Mutating a nanobody against holo-[acyl-carrier-protein] synthase

The target is holo-[acyl-carrier-protein] synthase from Planctomycetota: MQVIGHGIDLVDVERIEDMLERHGTRFIERCFTVREQMYCESSPGSRSQRYAARFAAKEAVFKALGTGLVEGMAFSQIEVVREPDGRPWIQLQGRVSEVASNLGITQWQVSLSHIATHATASAIAQGAPPA

The starting nanobody, numbered sequentially along its chain: QVQLQESGGGLVQAGGSLRLSCAASGRTFSINTMGWFRQAPGKEREFVAAINLRVGSTYDADSVKGRFAISRDNAKNTVYLQMNSLKPEDTAVYYCAASRSVLLTEEDEGVDYWGQGTQVTVSS

A model of the two together, with the target as the first chain:
């Protein structure tokens, strides 16, 4: 099991607040899964920080993949999933899942954190690079 | 903190070509993606093309595939839009856009900075 890629991202919560205000439902639905939306919306006091942390996680995944956002890919194809104990992990779908598989990625390590003003995430792609 | 300056617009006859340029200045190290949107008279602003500045990958709107090509100058914070086989329906104000993230696609949700726009007019 090798590290295939590593990404980290730092996001201004205010930037995410501006995106939420300016684009509303369109931004939310294009970038976050229903499950992520349910989690973020369940705490009004930390709503923006939760969205920002997930946004940072998706950015970190794209950086770990090394492809940027190309045709067929969407932020909503990357889901930050929480275990009952609160531990986060990454589930991929669609074109993002295909690209990860082609790179030999079989698992992810993810960590998210935030303060009032900033959110950050780290994503490590692990697997066996193709021959 | 990032300023975008477009150039290269103008009047061209149908079938002709133009190359648009966009130079970024200021805190440009924070920019991950640059691209182009356009707005025709009476229409909403629409996505044209984007390029990731770290890896060079590109994404084009269906309406311009095969005719337009986005590229970058690695030595400068400048992106180009080569527009070939121009049609009257390509007439629009073309806006340079930049994002601190990879999110610069069909919608403008990820755009952090806009240029002032450059007019492209394609006569029949």
């Amino acid at each position: 099991m090798q590290v295939i890629g590593h990404g980290i991202d730092l996001v201004d919560v205010e930037r995410i607040e501006d995106m939420l205000e300016r684009h509303g439902t369109r931004f939310i639905e294009r970038c976050f899964t229903v499950r992520e939306q349910m989690y973020c919306e369940s705490s009004p006091g930390s709503r923006s920080q939760r969205y920002a942390a997930r946004f940072a996680a998706k950015e970190a995944v794209f950086k770990a993949l090394g492809t940027g956002l190309v045709e067929g890919m969407a932020f909503s194809q990357i889901e930050v999933v929480r275990e009952p104990d609160g531990r986060p992990w990454i589930q991929l779908q669609g074109r993002v899942s295909e690209v990860a598989s082609n790179l030999g990625i079989t698992q992810w390590q993810v960590s998210l954190s935030h303060i009032a003003t900033h959110a950050t995430a780290s994503a490590i792609a692990q697997g066996a690079p193709p021959a | 903190q990032v300023q975008l300056q477009e150039s290269g617009g103008g009047l061209v006859q149908a079938g002709g070509s133009l190359r648009l340029s966009c130079a970024a200045s200021g805190r440009t190290f924070s920019i991950n993606t640059m691209g182009w949107f356009r707005q025709a008279p009476g229409k909403e602003r629409e996505f044209v093309a984007a390029i990731n500045l770290r890896v060079g990958s590109t994404y084009d709107a269906d309406s311009v595939k095969g005719r337009f090509a986005i590229s970058r100058d690695n030595a400068k914070n400048t992106v180009y839009l080569q527009m070939n086989s121009l049609k009257p329906e390509d007439t629009a104000v073309y806006y340079c856009a930049a994002s601190r993230s990879v999110l610069l696609t069909e919608e403008d949700e990820g755009v952090d900075y806009w240029g002032q726009g450059t007019q492209v007019t394609v006569s029949s």

All structures and binding effects here are model predictions, and experiments might show otherwise.

Could you tell me whether D112->G makes the nanobody a weaker binder? Yes, a far weaker one in the prediction. D112, in the binder's CDR3 loop, forms a salt bridge with target R15. Glycine cannot supply that charge, which may be why the variant finds no reliable placement. The starting design remains the reference, the best design so far, on which each step builds.

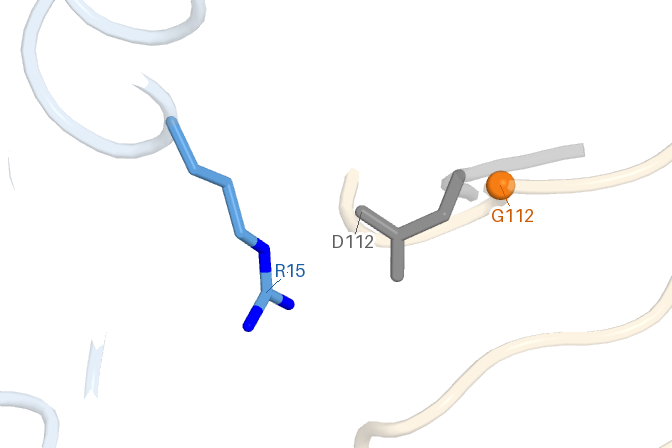
D112->G beside target R15, with the old side chain gray, the new one orange and target residues blue. The close-ups each come from a single predicted structure, whose polar contacts are dashed; only those that persist from model to model count as bonds in the text.

What does S101->T do to affinity? It lowers predicted affinity. Serine hydrogen-bonds to target R15 and E59, whereas threonine keeps only the E59 bond, and binder R100 stops resting against R15. The added methyl group may hinder the approach to that arginine.

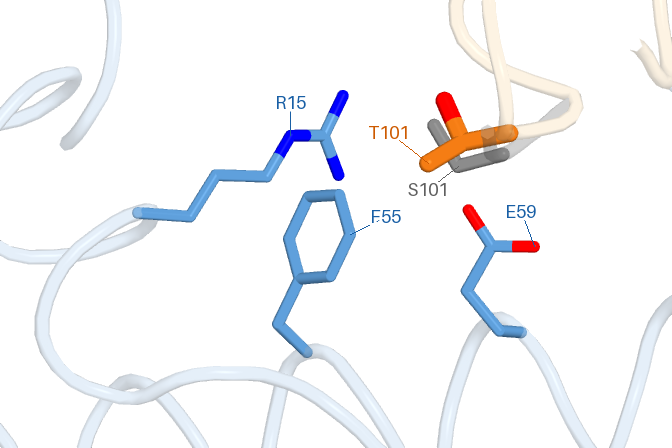
S101->T with target R15, F55 and E59.

Do Y59->N, S101->M and T105->F improve binding? No, they are predicted to be roughly neutral and are not kept. The binder shifts, losing contact with target E71 and hydrogen bonds to R15 and R30, while its V55 reaches target V70. Gains and losses may cancel.

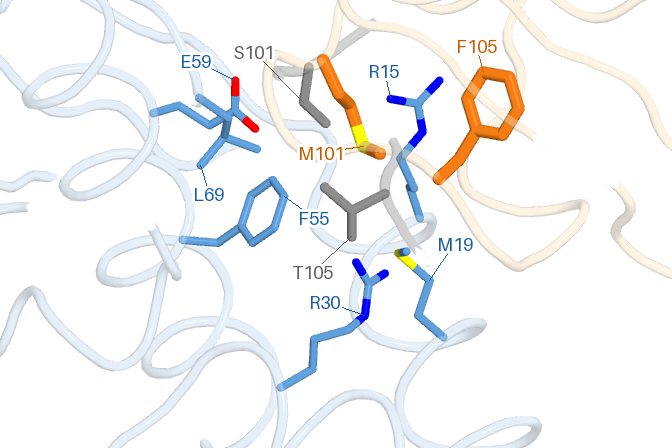
S101->M and T105->F with target R15, R30, F55, E59 and L69.

Is the combination of R100->Q, V102->L and D108->R predicted to strengthen or weaken binding? To weaken it greatly. In the reference, R100 pairs with target D12, and V102 nestles against target F62, L69 and F75. The variant has no dependable modelled arrangement, so contacts cannot assign the blame.

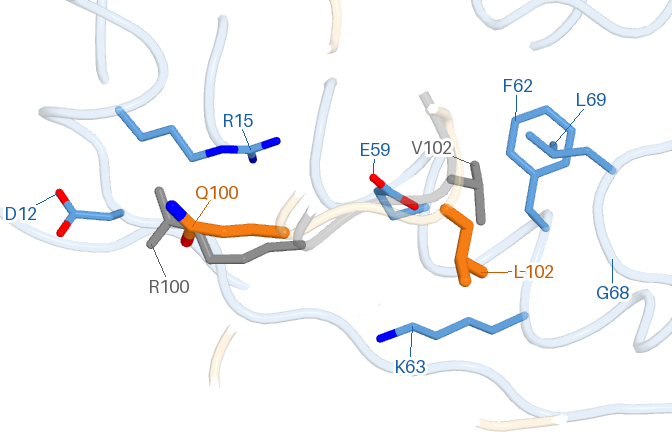
V102->L and R100->Q with target D12, R15, F62 and L69.

Is binding lost with V102->W, L103->F and E109->F? No, a large gain is predicted, and this becomes the reference. W102 keeps a backbone hydrogen bond to target E59 and lies against F62 and K63. Binder F103 meets target F62, L69, M73 and F75. Binder F109 gives up a salt bridge to target R30 but covers H23, F27, R30 and C31. Aromatic rings seem to suit these largely nonpolar surfaces, though no single mutation can take the credit.

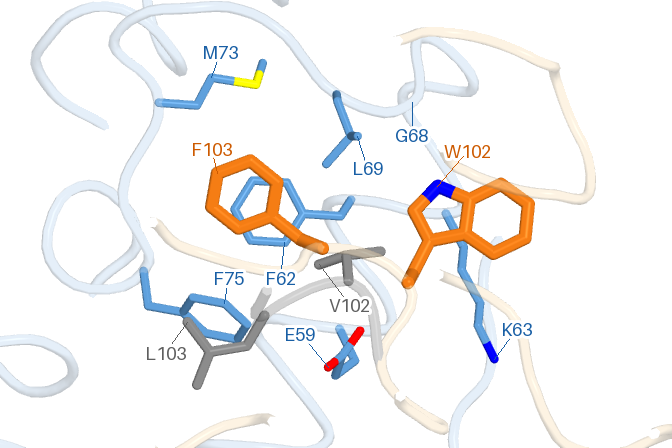
L103->F and V102->W with target E59, F62, K63, L69, M73 and F75.

What is the verdict on S99->K: tighter, looser or the same binding? Much looser, as modelled. Serine only grazes target R15, and lysine finds no lasting partner, while binder D112 loses its packing against R15. Another positive charge near that arginine is probably unwelcome.

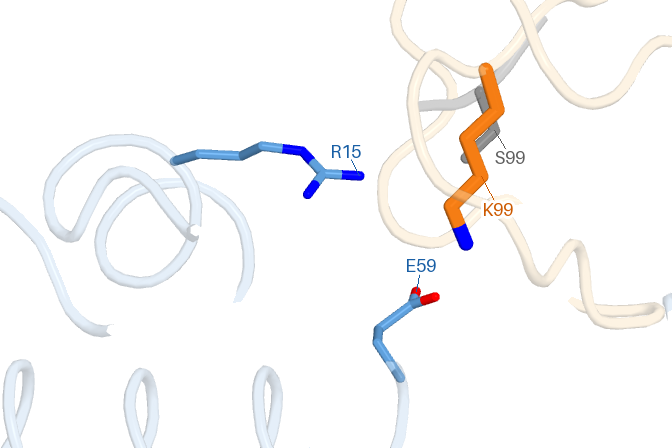
S99->K with target R15 and E59.

Might R100->Q with D112->T make this a weaker binder? Yes, weaker binding is predicted. Glutamine still touches target R15 and removes a repulsion between like charges, but threonine forfeits the salt bridge to R15. That loss plausibly outweighs the relief.

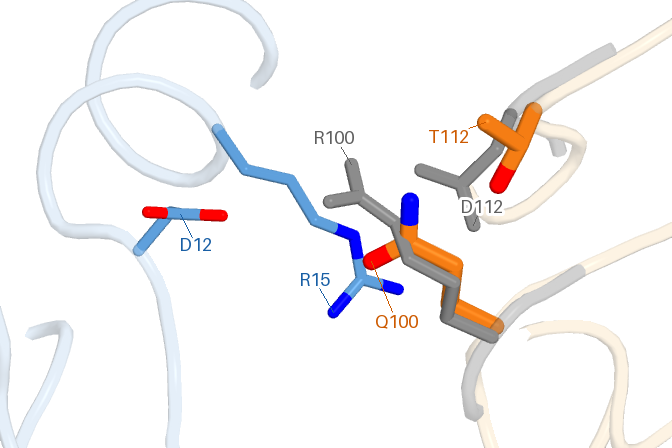
R100->Q and D112->T with target D12 and R15.

What do V55->Y, E107->D and D112->N do to affinity? They sharply lower the computed affinity. Y55 leans on target G66, and D107 preserves the salt bridges to target R26 and R30, but neutral N112 hardly reaches target R15. The missing charge is again a suspect, although binder S57 also loses its contact with target G68.

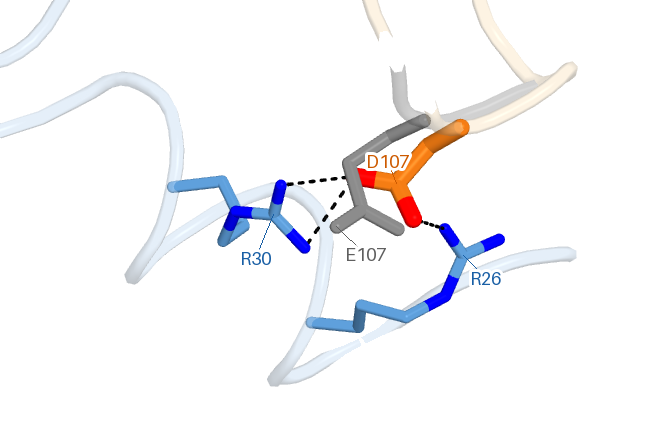
E107->D with target R26 and R30.

Do S101->D and W102->V improve binding? No, they make predicted binding far worse. Aspartate gains a salt bridge to target R15 but sits close to the negatively charged target E59. Valine keeps the backbone bond while losing tryptophan's contacts with target F62 and K63. Either mutation could be costly.

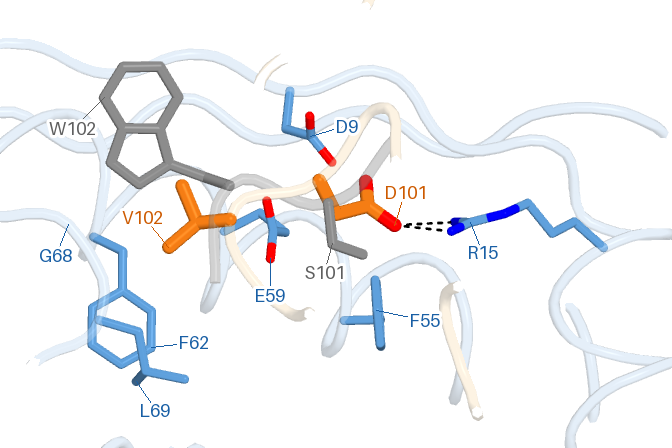
W102->V and S101->D with target R15, F55, E59 and F62.

Is the variant with T58->I, G110->Y and D112->W predicted to bind more strongly or more weakly? More weakly. I58 makes no persistent contact, Y110 reaches target F75, and neighboring backbone groups take over the hydrogen bonding to target R15. W112 lies against R15 without a salt bridge, suggesting that added packing does not replace the charge pair.

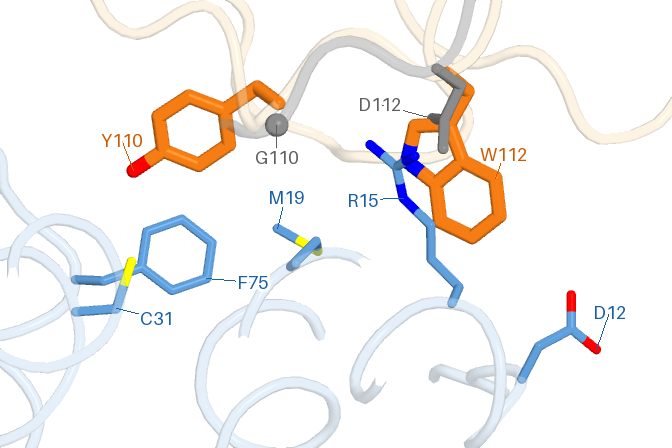
G110->Y and D112->W with target R15, M19 and F75.

Is binding lost with L104->F? No, it is predicted to be preserved, and the reference stays. Both side chains merely brush target L69, so the ring appears to add little.

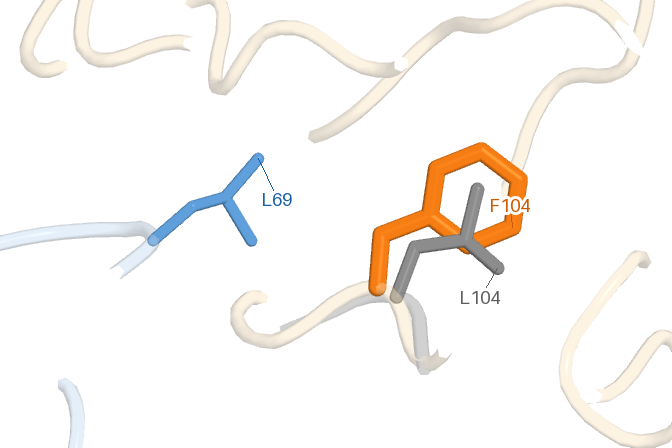
L104->F with target L69.

Does S101->N give tighter, looser or the same binding? Tighter, by prediction, and it joins the reference. Asparagine keeps the hydrogen bond to target R15 and adds contact with F55. It gives up serine's bond to target E59, but the backbone of binder F103 gains one. The neutral amide seems well suited to a spot between opposite charges.

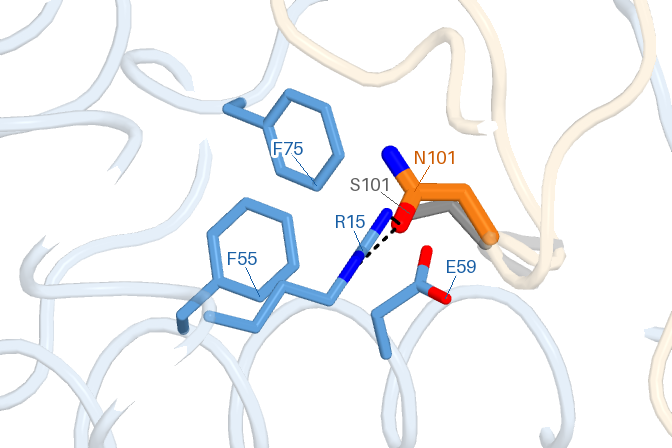
S101->N with target R15, F55, E59 and F75.

Would you say I31->L makes this a weaker binder? Not weaker, just about equivalent in the prediction, and the reference is unchanged. Neither side chain at this CDR1 position steadily engages the target, and the contacts gained elsewhere bring no clear benefit.

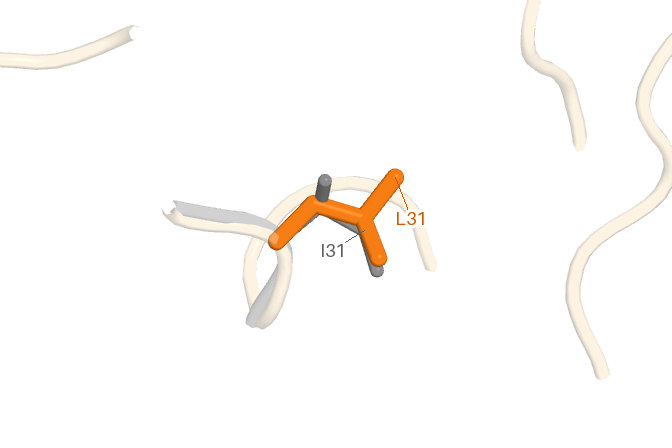
I31->L, with no target residue near enough to draw.

What do I51->F, S57->A and R100->K do to affinity? They are expected to lower it. Position 51 stays marginal to target L69, and K100 still touches target R15. Alanine, however, lacks the hydroxyl through which S57, in CDR2, bonds to the target backbone at T67 and L69. That is a plausible cost, as is the lost bond between binder G110 and target R15.

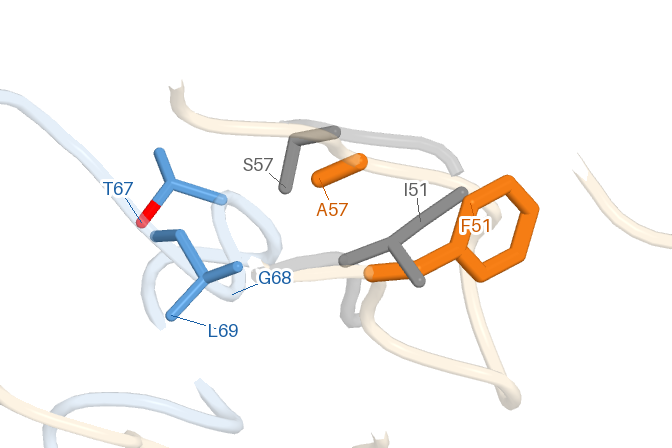
S57->A and I51->F with target T67, G68 and L69.

Do I31->L and D108->W improve binding? Yes, predicted binding improves, and both enter the reference. Since I31->L alone is neutral, the difference points to D108->W. Yet tryptophan surrenders a salt bridge to target R26 and makes no stable contact itself. The benefit may be indirect: binder S99 now hydrogen-bonds to target R15, and binder N52 and L104 settle against target L69.

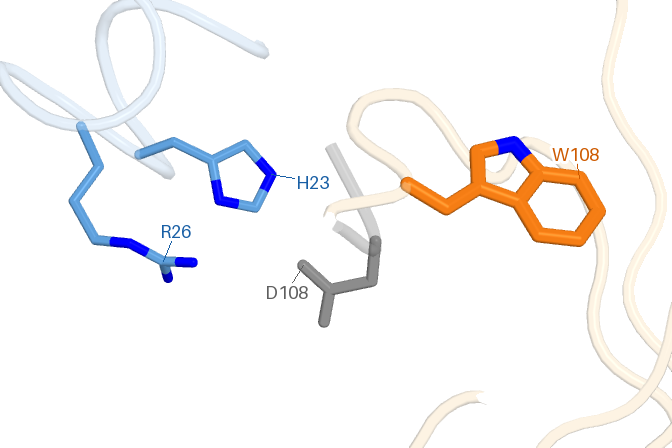
D108->W with target H23 and R26.

Are A50->I, F109->P and G110->P predicted to strengthen or weaken binding? To weaken it severely, leaving no trustworthy placement. A50 only skims target L69, but F109 covers a broad helical patch and the G110 backbone bonds to target R15. The prolines remove the aromatic ring and may distort CDR3.

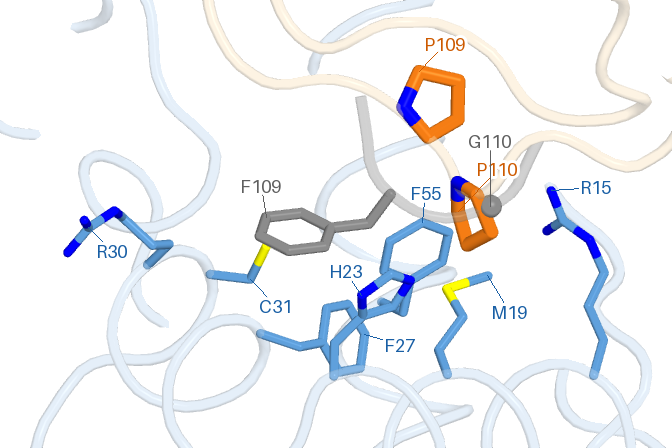
F109->P and G110->P laid onto the reference's pose, with target R15, H23, F27 and R30.

Is binding lost with F109->H and D112->G? Yes, predicted binding declines steeply, and the modelled complex is uncertain. The smaller, more polar histidine may fit poorly by target F27 and C31. However, D112->G removes the bridge to target R15 and is very damaging alone in the starting design, so histidine's share is unknown.

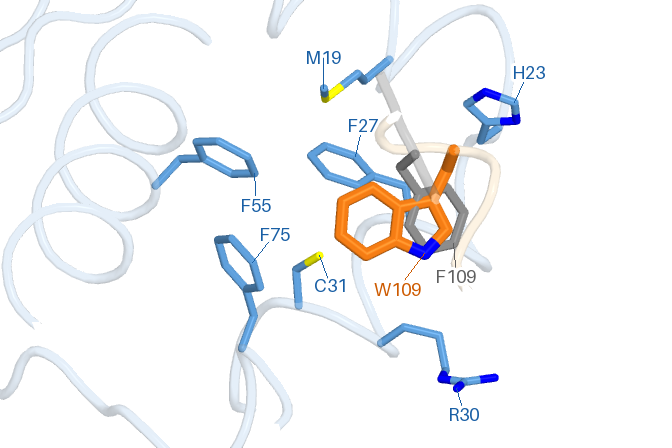
F109->W with target H23, F27, C31 and F55.

Which is it for N101->G with F109->W: tighter, looser or the same binding? Far looser, as computed. Glycine loses the hydrogen bond to target R15, and binder F103 loses its backbone bond to target E59. Tryptophan reaches target F55 but leaves R26 and R30. This step does not separate the two mutations' effects.

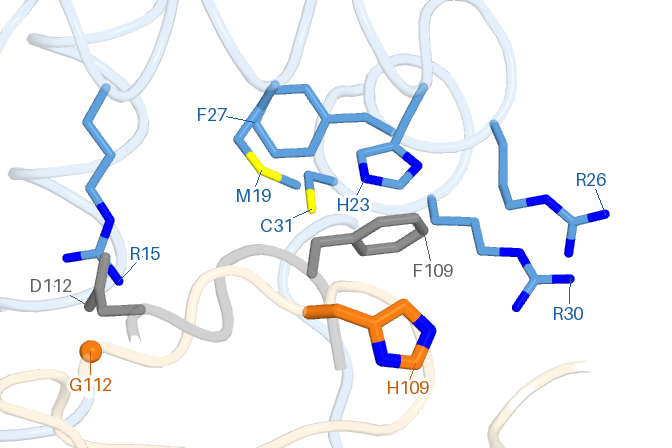
F109->H and D112->G with target R15, H23, F27, R30 and C31.

The best design overall carries I31->L, S101->N, V102->W, L103->F, D108->W and E109->F, and is predicted to bind far better than the start, with a confidently modelled interface: QVQLQESGGGLVQAGGSLRLSCAASGRTFSLNTMGWFRQAPGKEREFVAAINLRVGSTYDADSVKGRFAISRDNAKNTVYLQMNSLKPEDTAVYYCAASRNWFLTEEWFGVDYWGQGTQVTVSS

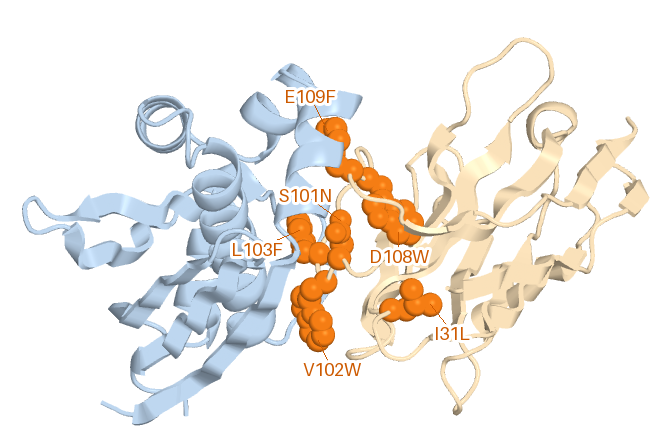
The final complex, with the target pale blue, the binder pale orange and side chains that differ from the start as orange spheres.

The predictions favor an interface carried mainly by CDR3. Aromatic side chains do well as a group, with W102 and F103 on the surface around target F62 and F109 on the patch from target H23 to C31. Target R15 favors an acidic partner at binder position 112 and a neutral hydrogen-bonding one at 101, where asparagine does best, supported by S99 and the G110 backbone. Binder E107 pairs with target R26 and R30, while the hydroxyl of S57 in CDR2 holds the target loop at T67 and L69.

The predictions argue against removing the charge at 112, or placing lysine at 99 or threonine at 101. Less certainly, since these come only in combinations, they disfavor aspartate or glycine at 101, alanine at 57 and prolines at 109 and 110.